The target is a DUF4279 domain-containing protein from Pseudomonadota.

Target sequence: MIDELRLSVLLRGEMFSPKEAENITGLRLQDKLELGEISPRGRYRGKPIPYGTAQLEVPAEIPYDDRLMWIVRALEVNLKQLYECGAEETRVYAGYFYKDQCNFGFSKEELSAIAKLNIDFDISCYDMSDEDEE

Starting nanobody, numbered sequentially along the chain: EVQLVESGGGVVQPGGSLRLSCAASGSIFDVLSMYWYRQAAGIERELIATITSRGRADYVDSVKGRFTISRDNSENTMYLQMNSLRAEDTGLYYCAAWILVGSDYSKYWGQGTLVTVSS

The predicted pose of the binder on its target:
Amino acid sequence: MIDELRLSVLLRGEMFSPKEAENITGLRLQDKLELGEISPRGRYRGKPIPYGTAQLEVPAEIPYDDRLMWIVRALEVNLKQLYECGAEETRVYAGYFYKDQCNFGFSKEELSAIAKLNIDFDISCYDMSDEDEE
Amino acid sequence: EVQLVESGGGVVQPGGSLRLSCAASGSIFDVLSMYWYRQAAGIERELIATITSRGRADYVDSVKGRFTISRDNSENTMYLQMNSLRAEDTGLYYCAAWILVGSDYSKYWGQGTLVTVSS
């Protein structure tokens, strides 16, 4: 089991259209739901969702060290258009899966770049040590 | 337009060395991970080495200890030092990289440089 940093961006808004966002930005979004679609999951499962939502995920082939900058650069280029499409809530989510010690960092350049985006950045760390012992 | 151009291929005896280069040019905003692939005749292209924008390298087992990947971010250039070459290293060597151009991240490929290891 190796350490892994998974990154995604939550895009959400009452007026947000993931389809329109893909058309305007050229981004490939995942887990897309338009306002009023029947949700397959969560609090609104089986009911019309009262907002639009999607995820932007980093391509799996990008190595760990480059995943944060990939997402920062993709948002730097596209964030204005995503807001114009109604993504009023935009949040970066980082899941760090580790063995033994949760130990990772960001360069001063990465920190400066993500700060300029003016968005929330959430981190969750998951201890995977017990899974290898089975 | 963005181009990746490999150079440094040639003919070498077994046990010999070669140094490959891959230079990225054009209107480039950023270069993230870079890759070396090789392709022997009639076989699918094989990833052999990866280097991140921070310089961390990873290799397939068949080249570990013999090949060294490196990069110069100021020149957007990557290198592959190949030592202790073997006949099975013969093939067309391609570079690839994730490059930000305009509003898109895309993976770009070079045209390849031929390495022949012959006894």

All structures and binding outcomes here are computed predictions, not measurements.

Trial 1. In the binder, Leu32 (CDR1) rests against target Asp66 and Trp70, Tyr35 (CDR1) hydrogen-bonds to the backbone of target Glu61, and Ser53 (CDR2) to target Asp66. What do Leu32 to Ile, Tyr35 to Asp and Ser53 to Thr together do to affinity?

Prediction: They lower it sharply. No reliable bound arrangement emerges, and no single substitution can be blamed. The starting nanobody remains the current lead.

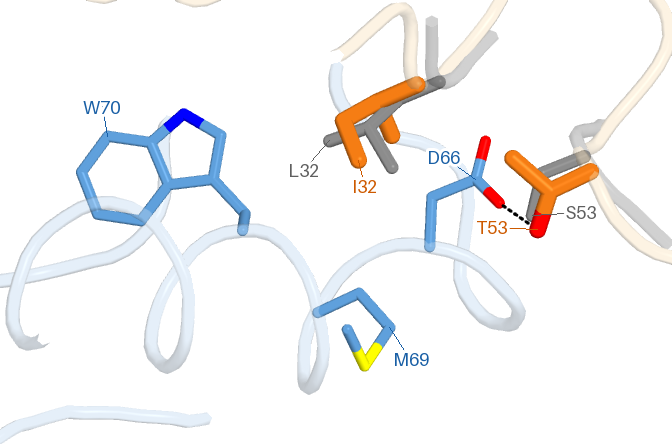
Leu32 to Ile and Ser53 to Thr near target Asp66, Met69 and Trp70, with old side chains gray, new ones orange and target residues blue. In every panel, a dashed line is a polar contact in that particular model; the text goes by what most predictions agree on, which may be fewer bonds.

Trial 2. Binder Leu100, in CDR3, lies against target Arg73. Good or bad for binding: Leu100 to Phe?

Prediction: Bad. The ring reaches target Trp70, Arg73 and Ala74, but among other shifts, binder Trp98 loses its contact with target Pro59 and its hydrogen bond to Glu61. The extra bulk may unsettle the rest of CDR3.

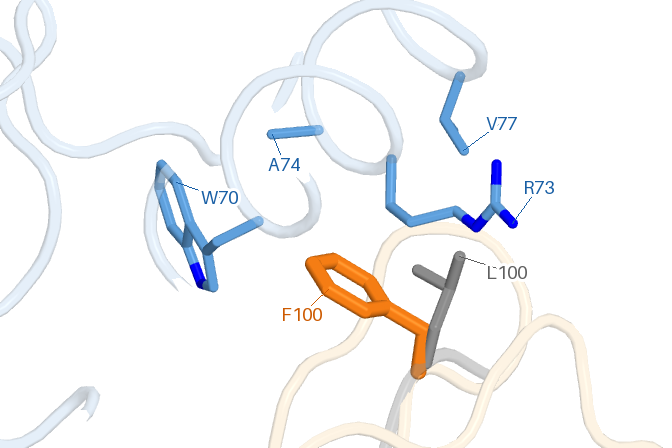
Leu100 to Phe beside target Trp70, Arg73, Ala74 and Val77.

Trial 3. Binder Ser33 (CDR1) and Thr52 (CDR2) both touch target Pro63, and hydrogen-bond to target Asp66 and Asp65 respectively. Binder Leu100 meets target Arg73. Do Ser33 to His, Thr52 to Gln and Leu100 to Arg strengthen the binder's hold?

Prediction: No, binding gets much weaker. The binder's placement becomes uncertain. Crowding around target Pro63 is one possible cause, and a positive charge beside target Arg73 is another.

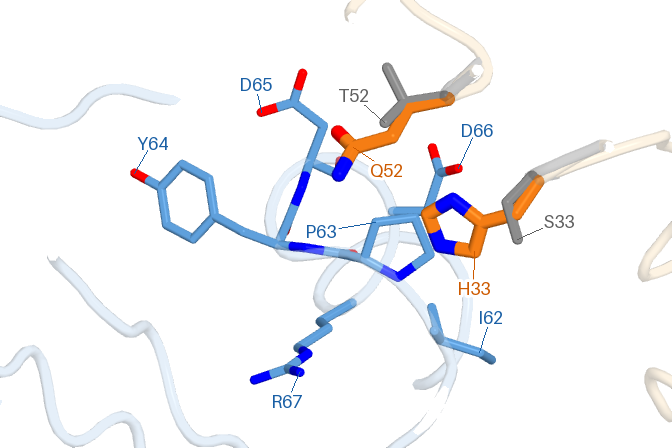
Ser33 to His and Thr52 to Gln, overlaid on the current lead's pose near target Pro63, Asp65 and Asp66.

Trial 4. Binder Asp30 (CDR1) forms a salt bridge with target Arg73, binder Ser53 hydrogen-bonds to target Asp66, and binder Tyr105 (CDR3) covers target Trp70, Arg73 and Ala74. Do Asp30 to Ser, Ser53 to Arg and Tyr105 to Phe tend to improve or spoil binding?

Prediction: Together they spoil it badly. With no dependable complex to inspect, their effects cannot be separated.

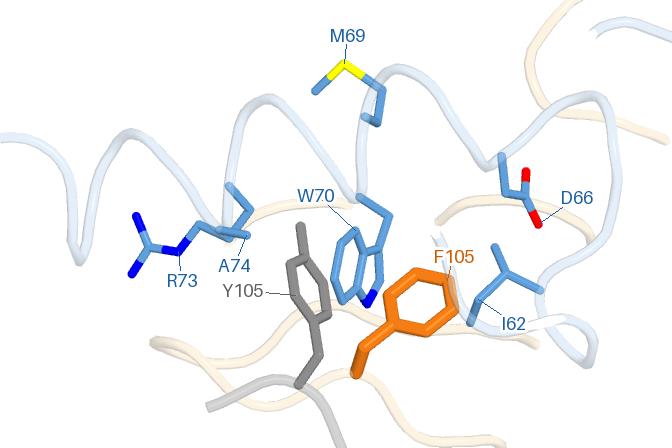
Tyr105 to Phe near target Trp70, Arg73 and Ala74.

Trial 5. Binder Arg54, in CDR2, leans on target Asp65. Does Arg54 to Phe disrupt association with the target?

Prediction: Yes, severely. No convincing binding mode remains. A positive side chain probably suits the acidic patch at target Asp65 and Asp66 better than a nonpolar ring does.

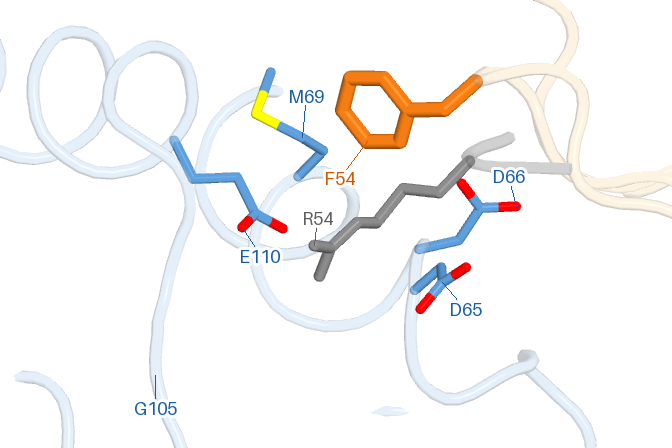
Arg54 to Phe near target Asp65, Asp66 and Glu110.

Trial 6. Binder Thr52 sits against target Pro63 and Asp65, hydrogen-bonding to the latter. What does Thr52 to Asn do to affinity?

Prediction: It lowers it greatly, and the new contacts cannot be assigned. Asparagine can also form hydrogen bonds, but its amide reaches farther than threonine's hydroxyl and may not fit here.

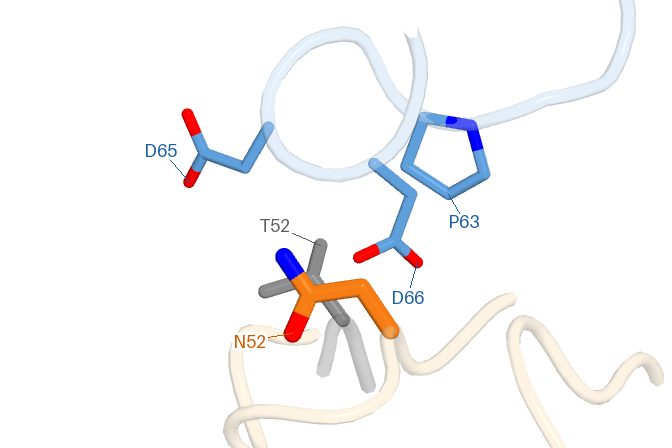
Thr52 to Asn beside target Pro63, Asp65 and Asp66.

Trial 7. Binder Asp30 pairs its negative charge with target Arg73. Good or bad for binding: Asp30 to Ser alone?

Prediction: Very bad. The binder has no well-defined position on the target. Neutral serine cannot form the salt bridge, which this particular design may depend on.

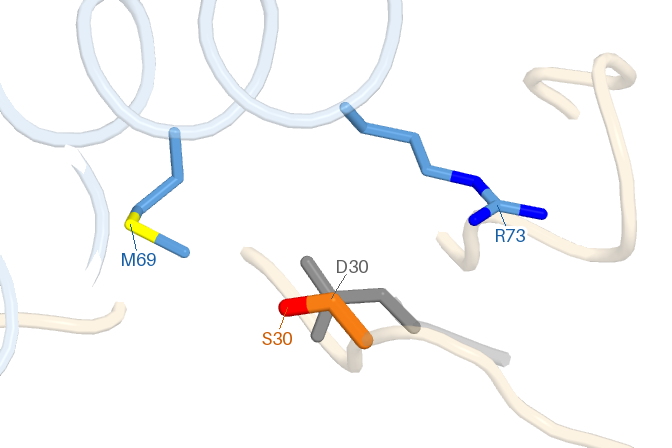
Asp30 to Ser near target Met69 and Arg73.

Trial 8. In the binder's CDR2, Thr52 hydrogen-bonds to target Asp65 and Arg56 forms a salt bridge with it, while binder Leu100 touches target Arg73. Do Thr52 to Lys, Arg56 to Ser and Leu100 to Tyr tighten the binder's grip?

Prediction: No, binding gets far weaker, leaving no trustworthy complex. The lost charge pair could contribute, as could added bulk at either of the other positions.

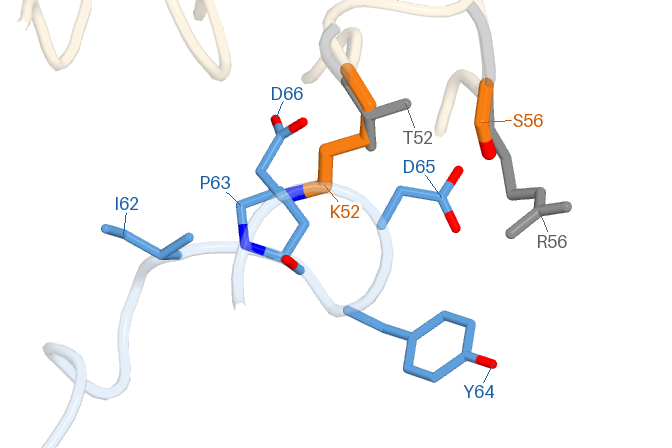
Thr52 to Lys and Arg56 to Ser, overlaid on the current lead's pose near target Pro63, Tyr64 and Asp65.

Trial 9. Binder Thr52 tucks its short side chain against target Pro63 and Asp65. Does Thr52 to Lys by itself tend to improve or spoil binding?

Prediction: It spoils it severely, and no clear docking is found. Lysine might seem a natural partner for target Asp65, but limited room probably outweighs the favorable charge.

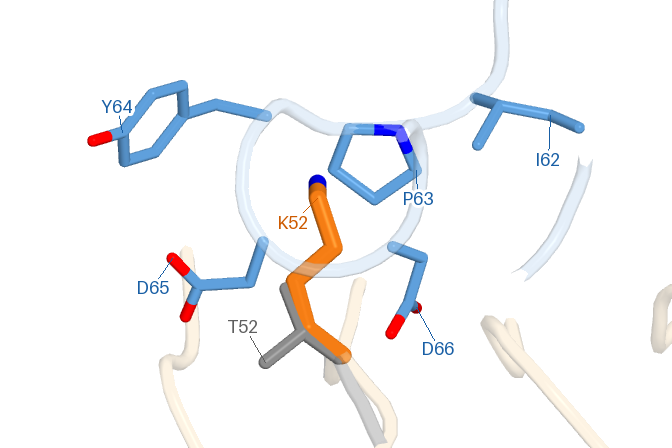
Thr52 to Lys, overlaid on the current lead's pose beside target Pro63, Asp65 and Asp66.

Trial 10. Binder Leu32 and Tyr105 both contact target Trp70, and binder Arg54 lies along target Asp65. Do Leu32 to Asn, Arg54 to Ser and Tyr105 to Asn disrupt association?

Prediction: Yes, strongly. The bound geometry is unresolved. Smaller polar side chains would plausibly cover target Trp70 poorly, though the loss of binder Arg54 may matter too.

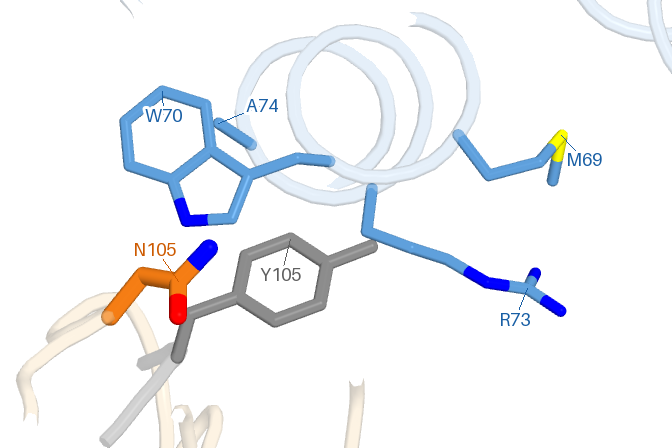
Tyr105 to Asn near target Met69, Trp70, Arg73 and Ala74.

Trial 11. Binder Leu32 fits against target Asp66 and Trp70. What does Leu32 to Phe do to affinity?

Prediction: It lowers it steeply, with no credible interface left to examine. Both side chains are hydrophobic, so the ring's size and shape are the likely trouble.

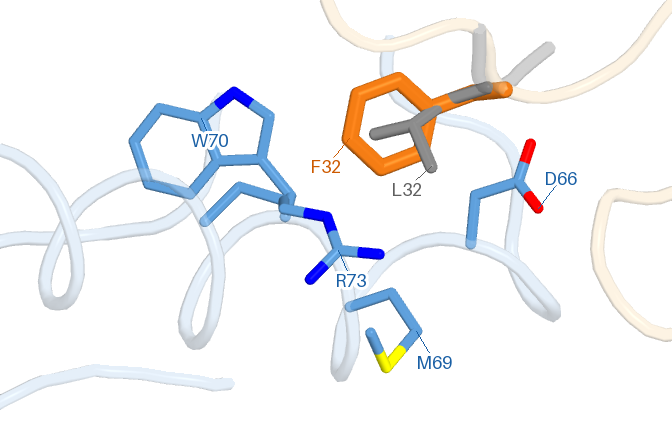
Leu32 to Phe among target Asp66, Met69, Trp70 and Arg73.

Trial 12. In the binder's CDR3, Trp98 spans target Pro59, Glu61 and Ile62 and hydrogen-bonds to that glutamate, which also forms a salt bridge with binder Lys107. Binder Thr52 meets target Pro63 and Asp65. Good or bad for binding: Thr52 to Asn, Trp98 to Phe and Lys107 to Val?

Prediction: Very bad. The binder cannot be placed reliably. Thr52 to Asn was already very damaging alone, so this says little about the two CDR3 substitutions.

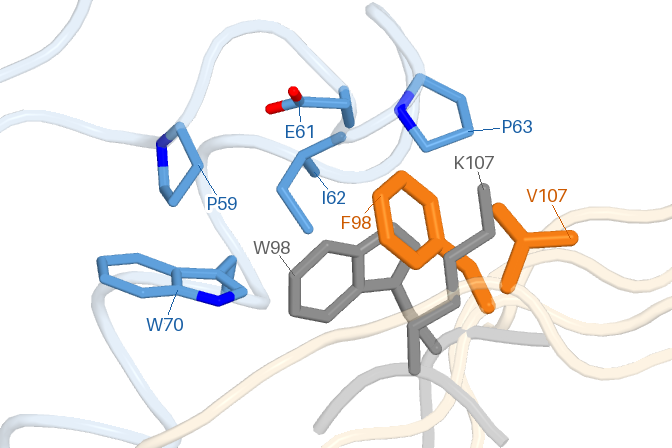
Trp98 to Phe and Lys107 to Val near target Pro59, Glu61 and Ile62.

Trial 13. Binder Thr52 presses on target Pro63 and Asp65 with a side chain bearing a hydroxyl and a methyl group. Does Thr52 to Ser strengthen the binder's hold?

Prediction: Yes, it strengthens binding. Serine keeps the contact with target Pro63 and the hydrogen bond to Asp65, but no longer presses against that aspartate. Binder Tyr35 and Thr50 settle against target Glu61 and Pro63 respectively, while binder Tyr105 loses touch with target Ala74. Dropping the methyl may let neighboring residues sit closer. This variant becomes the current lead, carrying Ser52 forward.

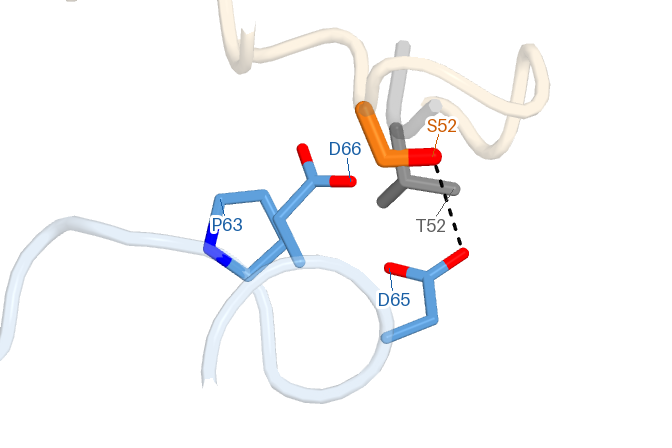
Thr52 to Ser beside target Pro63, Asp65 and Asp66.

Trial 14. Binder Asp104, in CDR3, has no consistent contact with the target. Does Asp104 to Thr tend to improve or spoil binding?

Prediction: It seems to do neither. Threonine touches target Gly26 and Leu27, binder Ser103 hydrogen-bonds to the backbone of target Thr25, and binder Leu32 reaches target Ile62. These added contacts do not explain the unchanged result, and the current lead keeps Asp104.

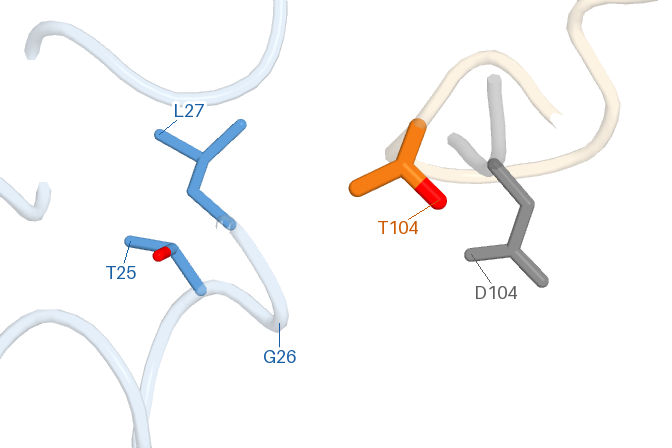
Asp104 to Thr near target Thr25, Gly26 and Leu27.

Trial 15. In the current lead, binder Asp30 only grazes target Arg73, binder Asp104 has no steady partner, and binder Tyr105 rests on target Trp70. Do Asp30 to Ser, Asp104 to Thr and Tyr105 to Phe disrupt association?

Prediction: No, association is promoted, and all three join Ser52 in the current lead. Binder Ser30 hydrogen-bonds to target Arg73, binder Thr104 brushes target Val77, and binder Phe105 covers target Trp70, Arg73 and Ala74. Binder Leu32 and Trp98 gain contacts with target Met69 and Trp70 respectively.

Without its hydroxyl, the ring may lie more snugly on the target helix, but no substitution can take sole credit. Asp30 to Ser was very harmful alone in trial 7. It may be tolerated here because the salt bridge had already faded, or because its companions compensate.

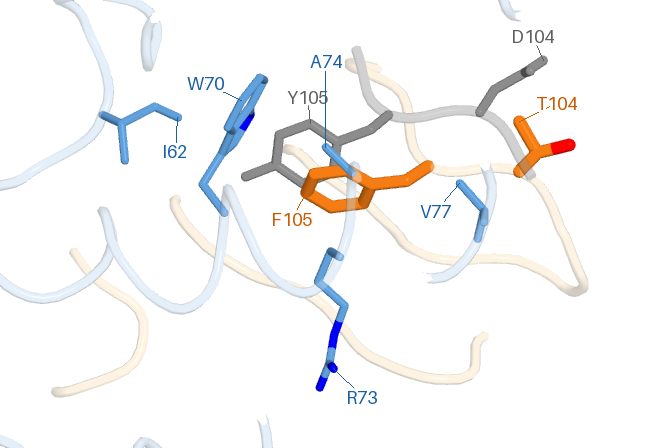
Tyr105 to Phe and Asp104 to Thr near target Trp70, Arg73, Ala74 and Val77.

Trial 16. Binder Ser33 touches target Pro63 and makes a backbone hydrogen bond to target Asp66. What does Ser33 to Ile do to affinity?

Prediction: It lowers it drastically, and no settled complex emerges. A larger, branched side chain may collide with target Pro63 and pull the backbone hydrogen bond apart. The current lead keeps Ser33.

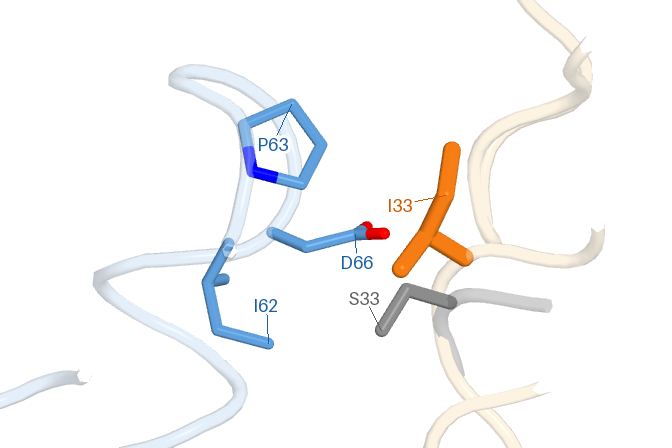
Ser33 to Ile beside target Ile62, Pro63 and Asp66.

The best design overall comes from trial 15 and combines Asp30 to Ser, Thr52 to Ser, Asp104 to Thr and Tyr105 to Phe. It is predicted to bind far better than the starting nanobody, with a confidently modelled interface.

Final sequence: EVQLVESGGGVVQPGGSLRLSCAASGSIFSVLSMYWYRQAAGIERELIATISSRGRADYVDSVKGRFTISRDNSENTMYLQMNSLRAEDTGLYYCAAWILVGSTFSKYWGQGTLVTVSS

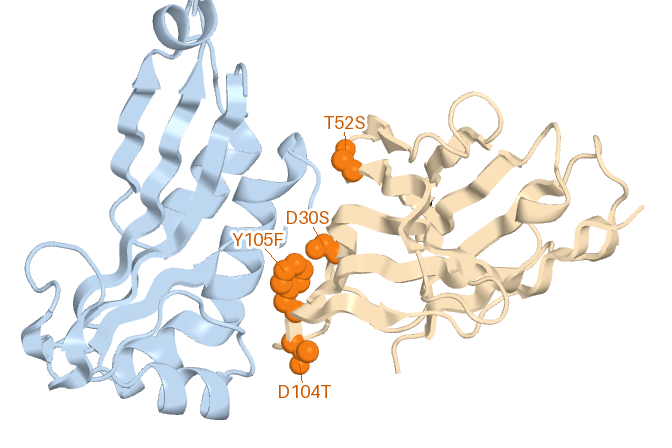
The whole final complex, with the target pale blue, the binder pale orange and the side chains that differ from the start as orange spheres.

Against this target, the predictions favor small binder side chains around target Pro63, Asp65 and Asp66. Serines at binder positions 33, 52 and 53 supply hydrogen bonds with little bulk. Beside them, binder Arg54 and Arg56 bring positive charge to target Asp65, and in the final model Arg54 also hydrogen-bonds to target Ser107 and forms a salt bridge with target Glu110. Binder Tyr35, Trp98 and Lys107 hold the target loop at Glu61, although none was varied alone.

Along the target helix from Met69 to Ala74, the predictions favor hydrophobic side chains of matching size: leucine at binder positions 32 and 100, and an aromatic ring at 105. Binder position 30 offers a polar partner to target Arg73, with serine favored only alongside the other final substitutions.

The choices to avoid in the binder, on these predictions, are Phe at 32, 54 or 100, Ile at 33, and Asn or Lys at 52. Close fit appears to matter more than extra contacts, which do not by themselves bring stronger predicted binding.